# Mutating a minibinder against a PepSY-like protein

The target is a PepSY-like domain-containing protein from Phaeodactylibacter sp., with the sequence: MKILPLVTCFCLLSFWGTAGNGVIPQVVKDAFAQLYPDVDGVDVFWETDKEAVMATFKQHGQLSRAFFDKAGQWRETRIRLYYDQLPRLIRSFLEKQPHDADITFIGKVLRPDGSYIFRIESEFYEEVVIKLIDRQGLLLEEKRIPFTEGLEIY

The starting design is a helical minibinder of 92 residues: MSILEKLKKEIEEYGGNALPMLQFLYNMVDDPELKKFIQEAIDEVERRGPEAKVEGLEVPENLDIAKDADLLAEALQVNRRYMKKVREAKKQ

Folding the sequences together gives this model.
């Protein structure tokens, strides 16, 4: 029985997590559990596409998304951060962005080699703008994706 | 516009296709008042059926969303990713 009153909500968590996102390979679920052993599997929101599997979950009060390939190899984890959790140089970078942009993600990207960078996603004039920034506030990469194409899972 | 207004518009526009976004929120949100709003939205979407748009969804004016802003932002992205899959399935 899930942590919710199940009789009236029986189609909620289990149904949509499975039916809406395709089959999640067991090797990926096992890799996730190995990476994040303290996260209860019922509290993970899974998504898939052709190339990738994504797990959305909370850890230590931080909303996080772990990315895997279909063979179970962990590729990165994106950890959402609030503005006051950002280093000063990253906050300075944000302050220089257009005030018309709606920021939809700010966070840290952890990689298997132990390195990390920062990621900012925003919406500006019907585009999603994705910026990758190093720890010194230097722009490493910028992508622009029209809304009409939607976002890839990975 | 506010993140709640964006959420409301997406729920009303996508109807039953907004259920993955709403399920994500229901699972992740702890705030009782926000969770109540999400449950009401789920009930309305399910009542209207998968292809019907929803209208008149009432957003509480005094809802404090500061601690859940990240969840609301992620929910909008869940909906966009799901809708991309829906559109791609219709091409077949």
């Amino acid at each position: 029985m899930k942590i919710l009153p199940l009789v009236t909500c029986f189609c909620l968590l289990s149904f949509w997590g499975t039916a809406g996102n395709g089959v999640i390979p067991q090797v990926v679920k096992d890799a996730f559990a190995q990476l994040y052993p303290d996260v209860d599997g019922v509290d993970v929101f899974w998504e898939t596409d052709k190339e990738a599997v994504m797990a959305t979950f909370k850890q230590h009060g931080q909303l996080s998304r772990a990315f895997f390939d279909k063979a179970g190899q962990w590729r990165e984890t994106r950890i959402r951060l609030y503005y006051d959790q950002l280093p000063r140089l990253i906050r300075s970078f944000l302050e220089k962005q257009p005030h018309d942009a709606d920021i939809t993600f700010i966070g840290k990207v952890l990689r298997p080699d132990g390195s990390y960078i920062f990621r900012i996603e925003s919406e500006f004039y019907e585009e999603v703008v994705i910026k990758l920034i190093d720890r010194q506030g230097l722009l490493l990469e910028e992508k622009r994706i029209p809304f009409t194409e939607g976002l890839e899972i990975y | 516009m506010s993140i709640l207004e964006k959420l409301k518009k997406e729920i009303e526009e996508y109807g039953g296709n907004a259920l993955p976004m709403l399920q994500f929120l229901y699972n992740m949100v702890d705030d009782p008042e926000l969770k109540k709003f999400i449950q009401e939205a789920i009930d309305e979407v399910e009542r209207r059926g998968p292809e019907a748009k929803v209208e008149g969804l009432e957003v509480p004016e005094n809802l404090d969303i500061a601690k859940d802003a990240d969840l609301l932002a992620e929910a909008l992205q869940v909906n966009r990713r799901y809708m991309k899959k829906v559109r791609e399935a219709k091409k077949q």

The site lies largely on the target's strands, where nonpolar F45, M54 and L63 sit among basic K58, R65 and R80 and acidic E47 and E123. Target loops contribute D102 and a C-terminal stretch from F147 to Y154. The binder meets this surface mainly with helices 2 and 5.

All structures and binding effects described here come from computational prediction, and none from experiment. Each round mutates the current lead, the best design so far, and is judged against it.

## Round 1: Q23I/L71F

The pair Q23I/L71F comes out behind the starting design in the prediction. On binder helix 2, Q23 rests against target L12 and W16, whereas isoleucine reaches only L12. On helix 5, F71 retains the leucine's partners, target K58 and L63, but nearby binder E74 loses its salt bridge to target R80. The bulkier ring may disturb that pairing, although the two mutations cannot be judged separately. Neither is kept.

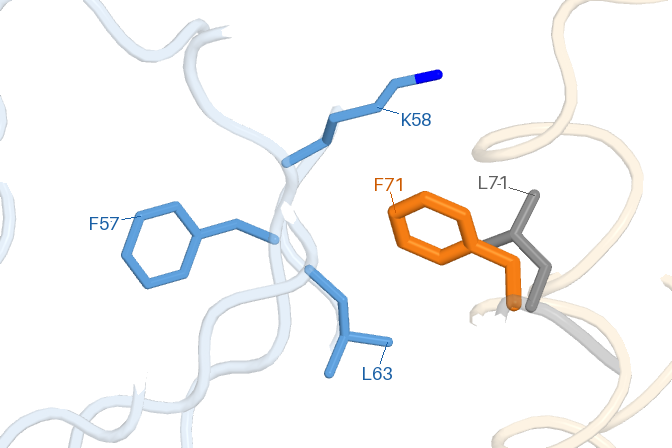
L71F is shown beside target F57, K58 and L63, with the old side chain in gray, the new one in orange and target residues in blue. Throughout, dashed lines are the polar contacts of just the one model drawn; the description keeps to bonds found in a majority of the models.

## Round 2: E74D/R81W

With E74D/R81W, the design is expected to be a much weaker binder. In the current lead, these helix 5 residues pair with opposite charges: E74 with target R65 and R80, and R81 with target E47. Aspartate shortens the reach of the acid, and tryptophan replaces a positive charge with a large ring. Both could break salt bridges, but the variant cannot be placed reliably on the target, so its contacts are unknown.

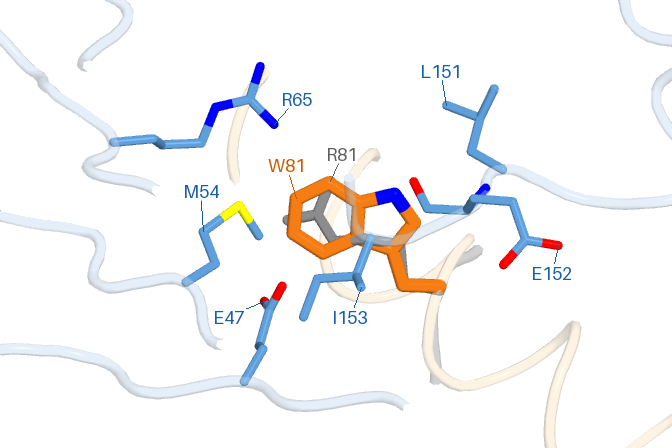
R81W is laid onto the earlier design's pose, near target E47, M54, R65 and I153.

## Round 3: F24I

F24I underperforms in silico. This helix 2 position lies against target F45 and T56 with either side chain, while binder M28 and L71 both stop packing against target K58. A flat aromatic ring probably covers the patch better than a smaller, branched side chain, and may help seat the neighboring contacts. F24 stays.

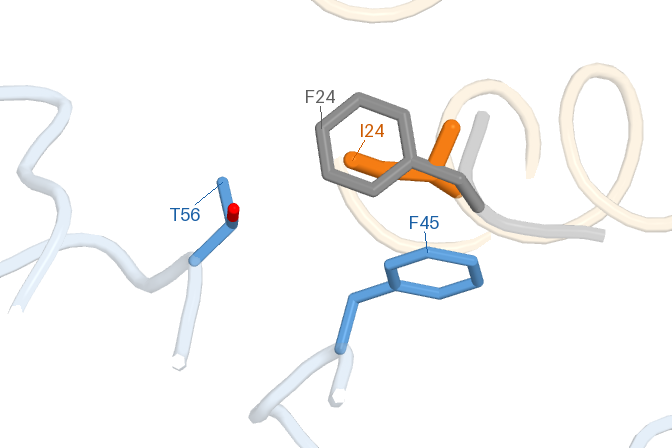
F24I is shown with target F45 and T56.

## Round 4: D70W

The prediction puts D70W behind the current lead. On helix 5, D70 only grazes target L63, R80 and Y82. Tryptophan packs against the first two and forms a hydrogen bond with the third. Elsewhere, however, binder K6 loses its salt bridge to target D102, and binder L71 leaves target K58. These losses may outweigh the local gain, which is why a mutation must be read across the whole interface.

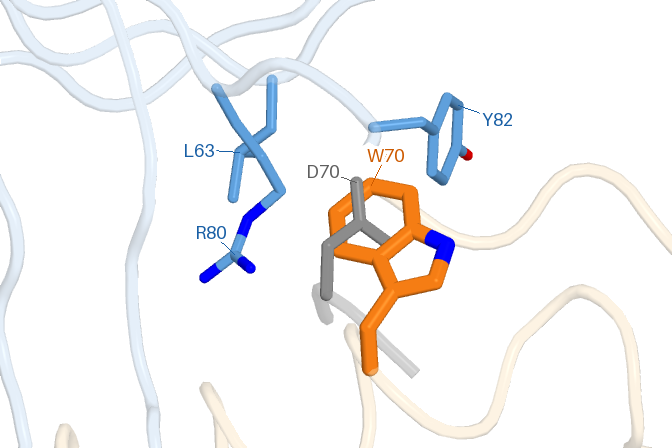
D70W is shown with target L63, R80 and Y82.

## Round 5: D70Y/L71M

D70Y/L71M is expected to give a weaker binder. The tyrosine leans on target R80, and the methionine holds target L63 but lacks the leucine's contact with K58. The salt bridge from binder K6 to target D102 disappears again. Both aromatic replacements at position 70 share this loss, suggesting that bulk there alters how the binder sits, though L71M may contribute here.

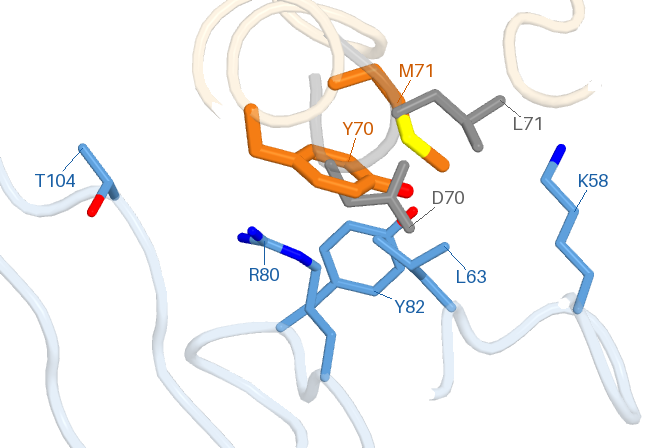
D70Y/L71M is shown among target K58, L63, R80, Y82 and T104.

## Round 6: R81K

R81K falls far behind in the prediction. Lysine preserves the salt bridge to target E47 and the packing against I153, and like arginine it sits near the positive target R65. It gives up target M54, and binder M28 stops packing against target K58. Charge alone thus seems insufficient: arginine's longer reach and broad, flat guanidinium group may matter too.

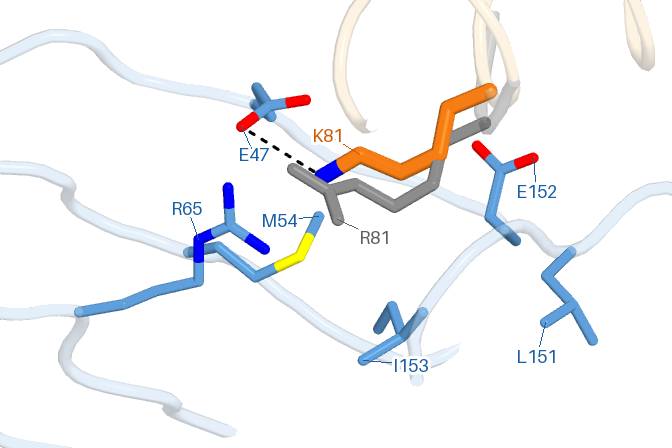
R81K is shown with target E47, M54, R65 and I153.

## Round 7: D30E/Q77M

D30E/Q77M comes out about level with the current lead in silico. In the loop after binder helix 2, glutamate maintains the salt bridge that D30 makes to target K58. On helix 5, Q77 merely brushes target T104, E123 and L151, while methionine settles against T104. The added packing brings no evident benefit in this combination, and the pair is not adopted.

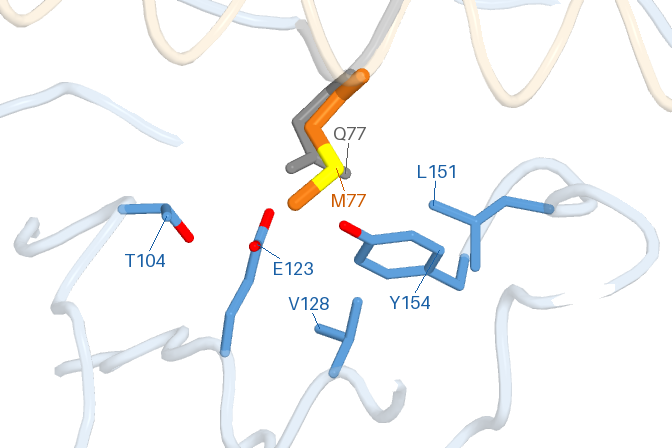
Q77M is shown near target T104, E123 and L151.

## Round 8: Q77E

A weaker binder is expected from Q77E. The mutation turns a neutral amide into a negative charge close to target E123, and binder K6 loses its salt bridge to target D102. Repulsion is a plausible cause, consistent with the apparent tolerance of uncharged methionine in round 7.

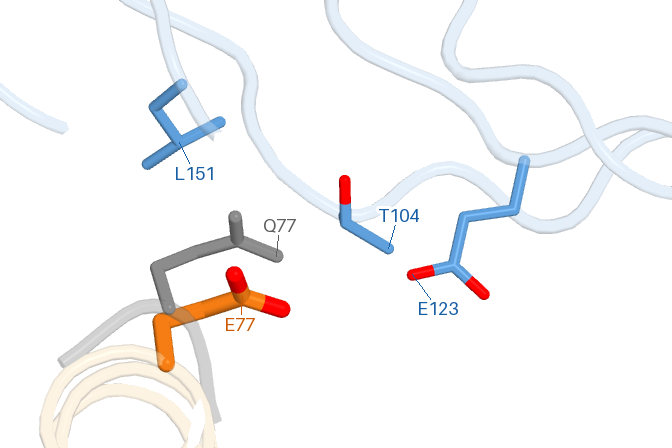
Q77E is shown with target T104, E123 and L151.

## Round 9: R81I

R81I underperforms by a wide margin in silico. Isoleucine cannot form the salt bridge to target E47, and it also loses arginine's packing against M54 and I153. It only skims target E47, R65 and Y154, and the binder shifts position. Removing the positive charge beside target R65 apparently does little to compensate. Together with R81K, this suggests that position 81 needs both charge and reach.

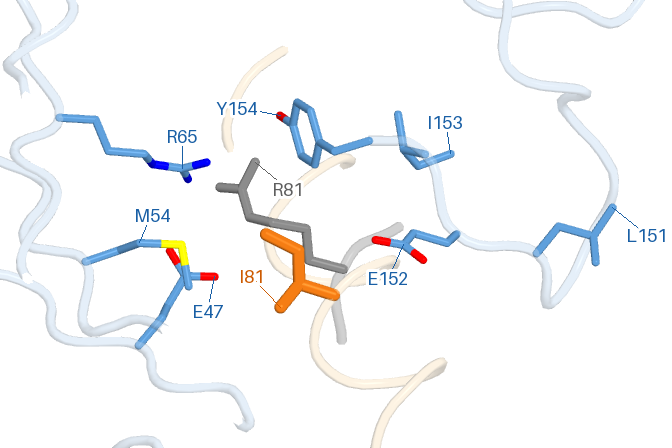
R81I is shown among target E47, M54, R65, I153 and Y154.

## Round 10: D30A/Q77E

The double mutation D30A/Q77E comes out far behind in the prediction. No dependable bound arrangement emerges, so there are no new contacts to inspect. Alanine cannot supply the salt bridge from binder D30 to target K58. Since Q77E alone costs less, losing that bridge may compound the repulsion near target E123, although D30A is not tested by itself.

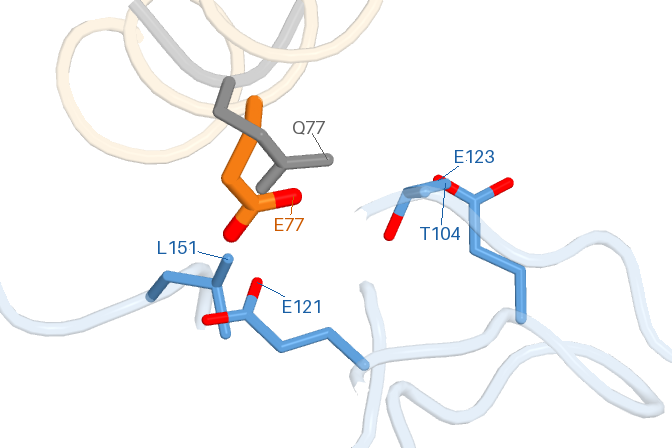
Q77E is laid onto the earlier design's pose, beside target T104, E121, E123 and L151.

## Round 11: M28E

M28E is expected to weaken binding. On helix 2, M28 packs against target K58 and makes a backbone hydrogen bond to it. Glutamate makes only glancing contact with target D43 and K58, and binder D30 loses its own salt bridge to K58. Placing an acid near a lysine does not guarantee an ion pair, and this position seems better served by methionine's nonpolar chain.

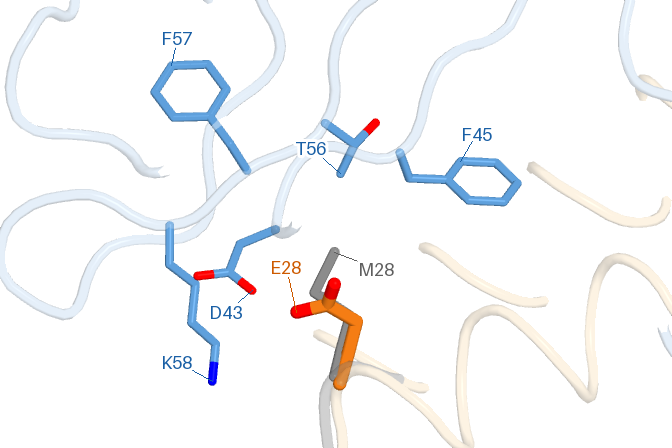
M28E is shown with target D43, F45, T56, F57 and K58.

## Round 12: A66F/K85L

A66F/K85L leaves predicted binding essentially unchanged. Both positions lie on helix 5, and residue 66 has no lasting contact with the target before or after. Binder K85 forms hydrogen bonds to target N21 and the backbone of T48, which leucine exchanges for packing against G20 and N21. The exchange may be roughly even, though A66F could mask an effect. The starting design remains the current lead.

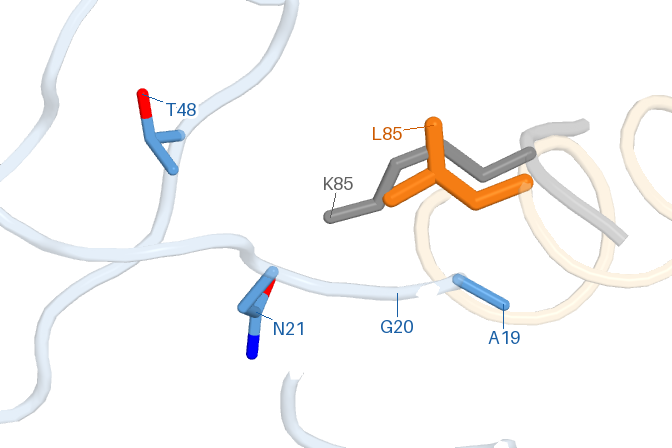
K85L is shown beside target A19, G20, N21 and T48.

## Round 13: Y14A

Y14A outperforms the starting design in silico and becomes the current lead. Neither tyrosine nor alanine at this helix 1 position steadily touches the target. The new contacts appear on helix 5, where binder R81 gains target E152 and binder K84 gains target L151. Alanine favors helices and might let the binder's fold settle differently, but the contacts do not establish a cause.

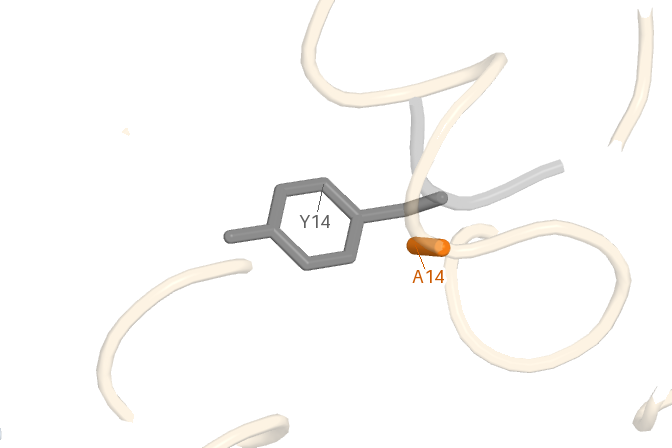
Y14A is shown with no target residue close enough to be drawn.

## Round 14: L19K/M28I

Added to the Y14A design, L19K/M28I comes out behind in the prediction. On helix 2, L19 has no stable target contact in the current lead, and lysine just brushes target L12. Binder I28 keeps the backbone hydrogen bond to target K58 and packs against F57. The binder moves, bringing its N27 to target D43 and V44 while its L71 leaves target K58 and L63. That lost packing may explain the setback, but this round cannot assign it to either mutation.

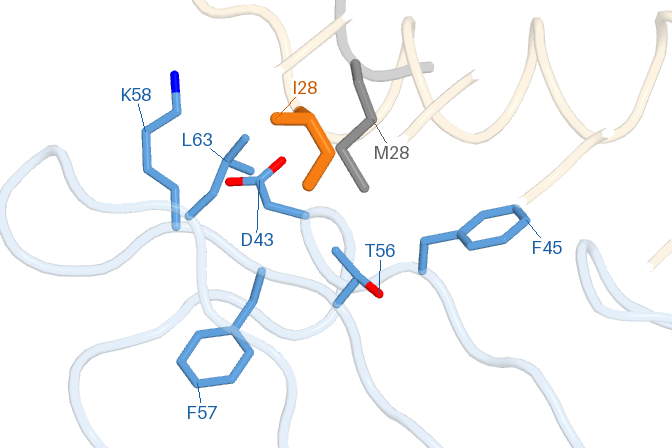
M28I is shown with target D43, F57, K58 and L63.

## Round 15: M28I/A89E

M28I/A89E is expected to be a far weaker binder than the current lead. Here I28 touches target K58 without the backbone hydrogen bond, and binder L71 loses that same lysine. Position 89, on helix 5, makes no persistent target contact as alanine or glutamate. Both variants containing M28I fare poorly, hinting that a side chain branched near the backbone fits less well than flexible methionine, but A89E may share the cost.

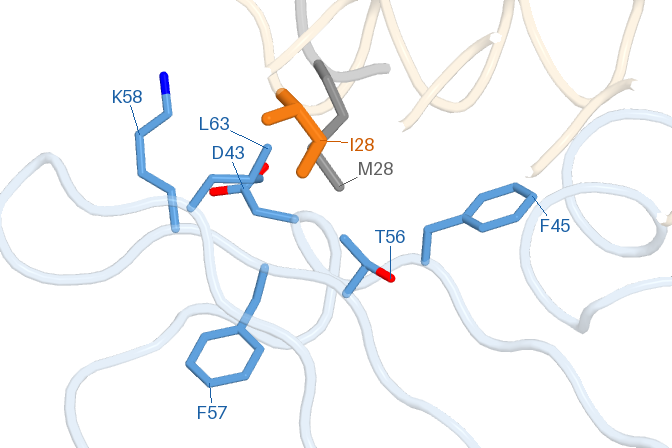
M28I is shown among target F45, T56, F57, K58 and L63.

## Round 16: L19K

On its own, L19K roughly ties with the current lead in the prediction and is not retained. Where leucine has no steady partner, lysine lies against target F15, as do binder L22, I42 and E46. These extra contacts bring no clear advantage. The neutral result also points to M28I as the liability in round 14, at least alongside K19.

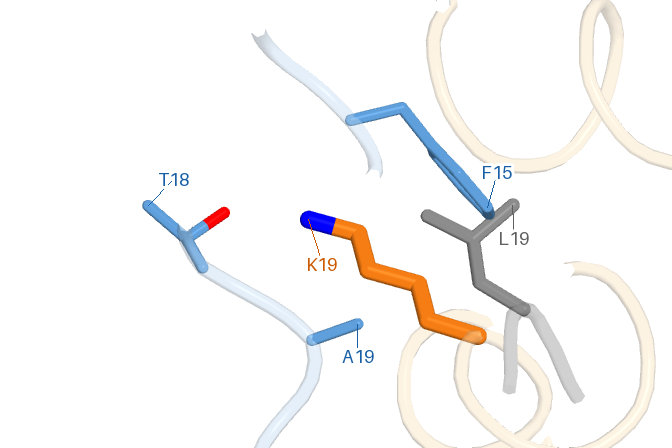
L19K is shown near target F15, T18 and A19.

## Round 17: L19K/P60L

L19K/P60L comes out ahead in the prediction, and both mutations join Y14A in the current lead. Neither position 19 nor position 60, on helix 4, holds a target contact before or after. The binder repositions: its Q23 meets target F45, and its N27 packs against target D43 and forms a hydrogen bond to the backbone of V44. Some packing is lost, including that of binder L71 against target K58.

Because L19K alone is neutral, P60L appears to make the difference, possibly in cooperation with K19. Replacing proline restores a backbone amide hydrogen and may change how helix 4 supports the fold.

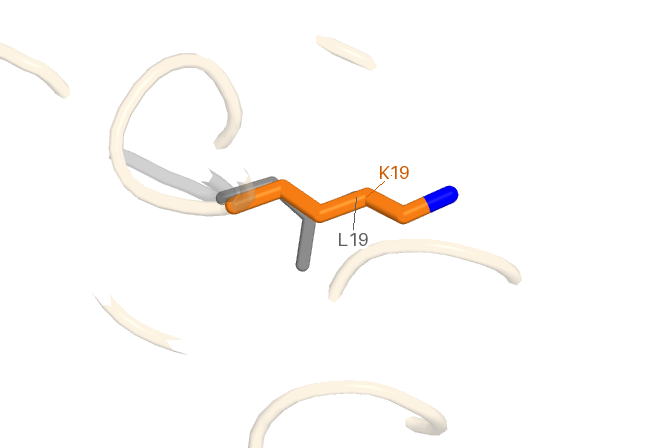
L19K is shown without target residues, as none is near enough to be drawn.

## Round 18: R80L/K84R

R80L/K84R underperforms heavily in silico and is discarded. Binder R80, on helix 5, forms a salt bridge with target E123 and lies against F147 and L151, and leucine sustains none of these contacts. Arginine at binder position 84 keeps target G150 and L151 but loses E152. The binder also shifts, and its K6 loses salt bridges to target D102 and E123. Loss of charge pairing at this acidic patch is a likely cause, though neither mutation is tested alone.

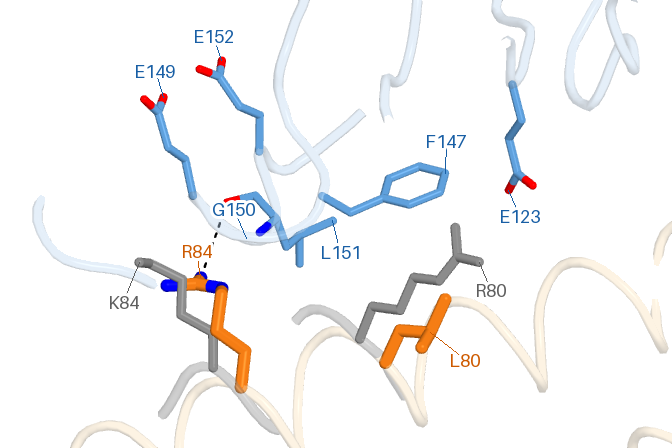
R80L/K84R is shown with target E123, F147, G150, L151 and E152.

## The resulting design

The best design overall carries Y14A/L19K/P60L and is expected to be a much stronger binder than the starting design. Its sequence is: MSILEKLKKEIEEAGGNAKPMLQFLYNMVDDPELKKFIQEAIDEVERRGPEAKVEGLEVLENLDIAKDADLLAEALQVNRRYMKKVREAKKQ

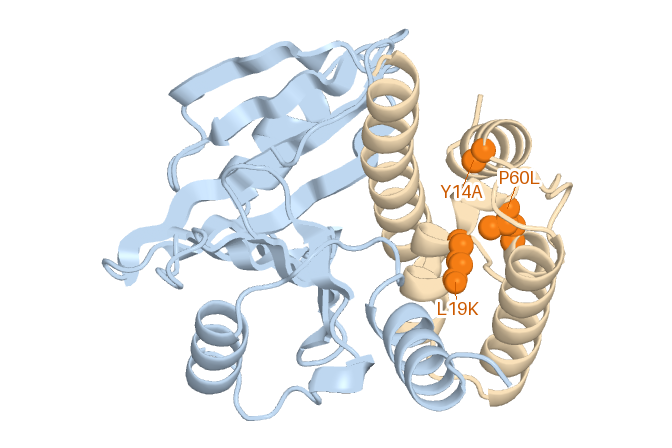
The final complex is shown with the target in pale blue, the binder in pale orange and the side chains that differ from the start as orange spheres.

## What the predictions favor at this target

The final interface is modeled with confidence, and much of it rests on long, charged side chains along binder helix 5. Binder E74 pairs with target R65 and R80, binder D70 with target R80, binder R80 with target E123, and binder R81 with target E47. The case for arginine at 81 is especially clear, since even lysine falls far short. Binder K84 lies along the target's C-terminal loop, and K6 reaches from helix 1 to target D102 and E123.

The predictions also favor well-fitted nonpolar side chains: aromatic F24 and small V78 against target F45, flexible M28 across target T56, F57, K58 and L63, and L71 against target L63. Binder N27 and K85 add hydrogen bonds to the target's backbone, though position 85 appears more tolerant.

They argue against acids at binder positions 28 and 77, isoleucine at 24 or 28, bulky aromatics at 70, and shortening or neutralizing the salt-bridging residues of helix 5. Extra contacts alone are a poor guide. The predicted gains come from keeping the contacting side chains and mutating positions with no steady target contact, which may improve how the binder presents its interface.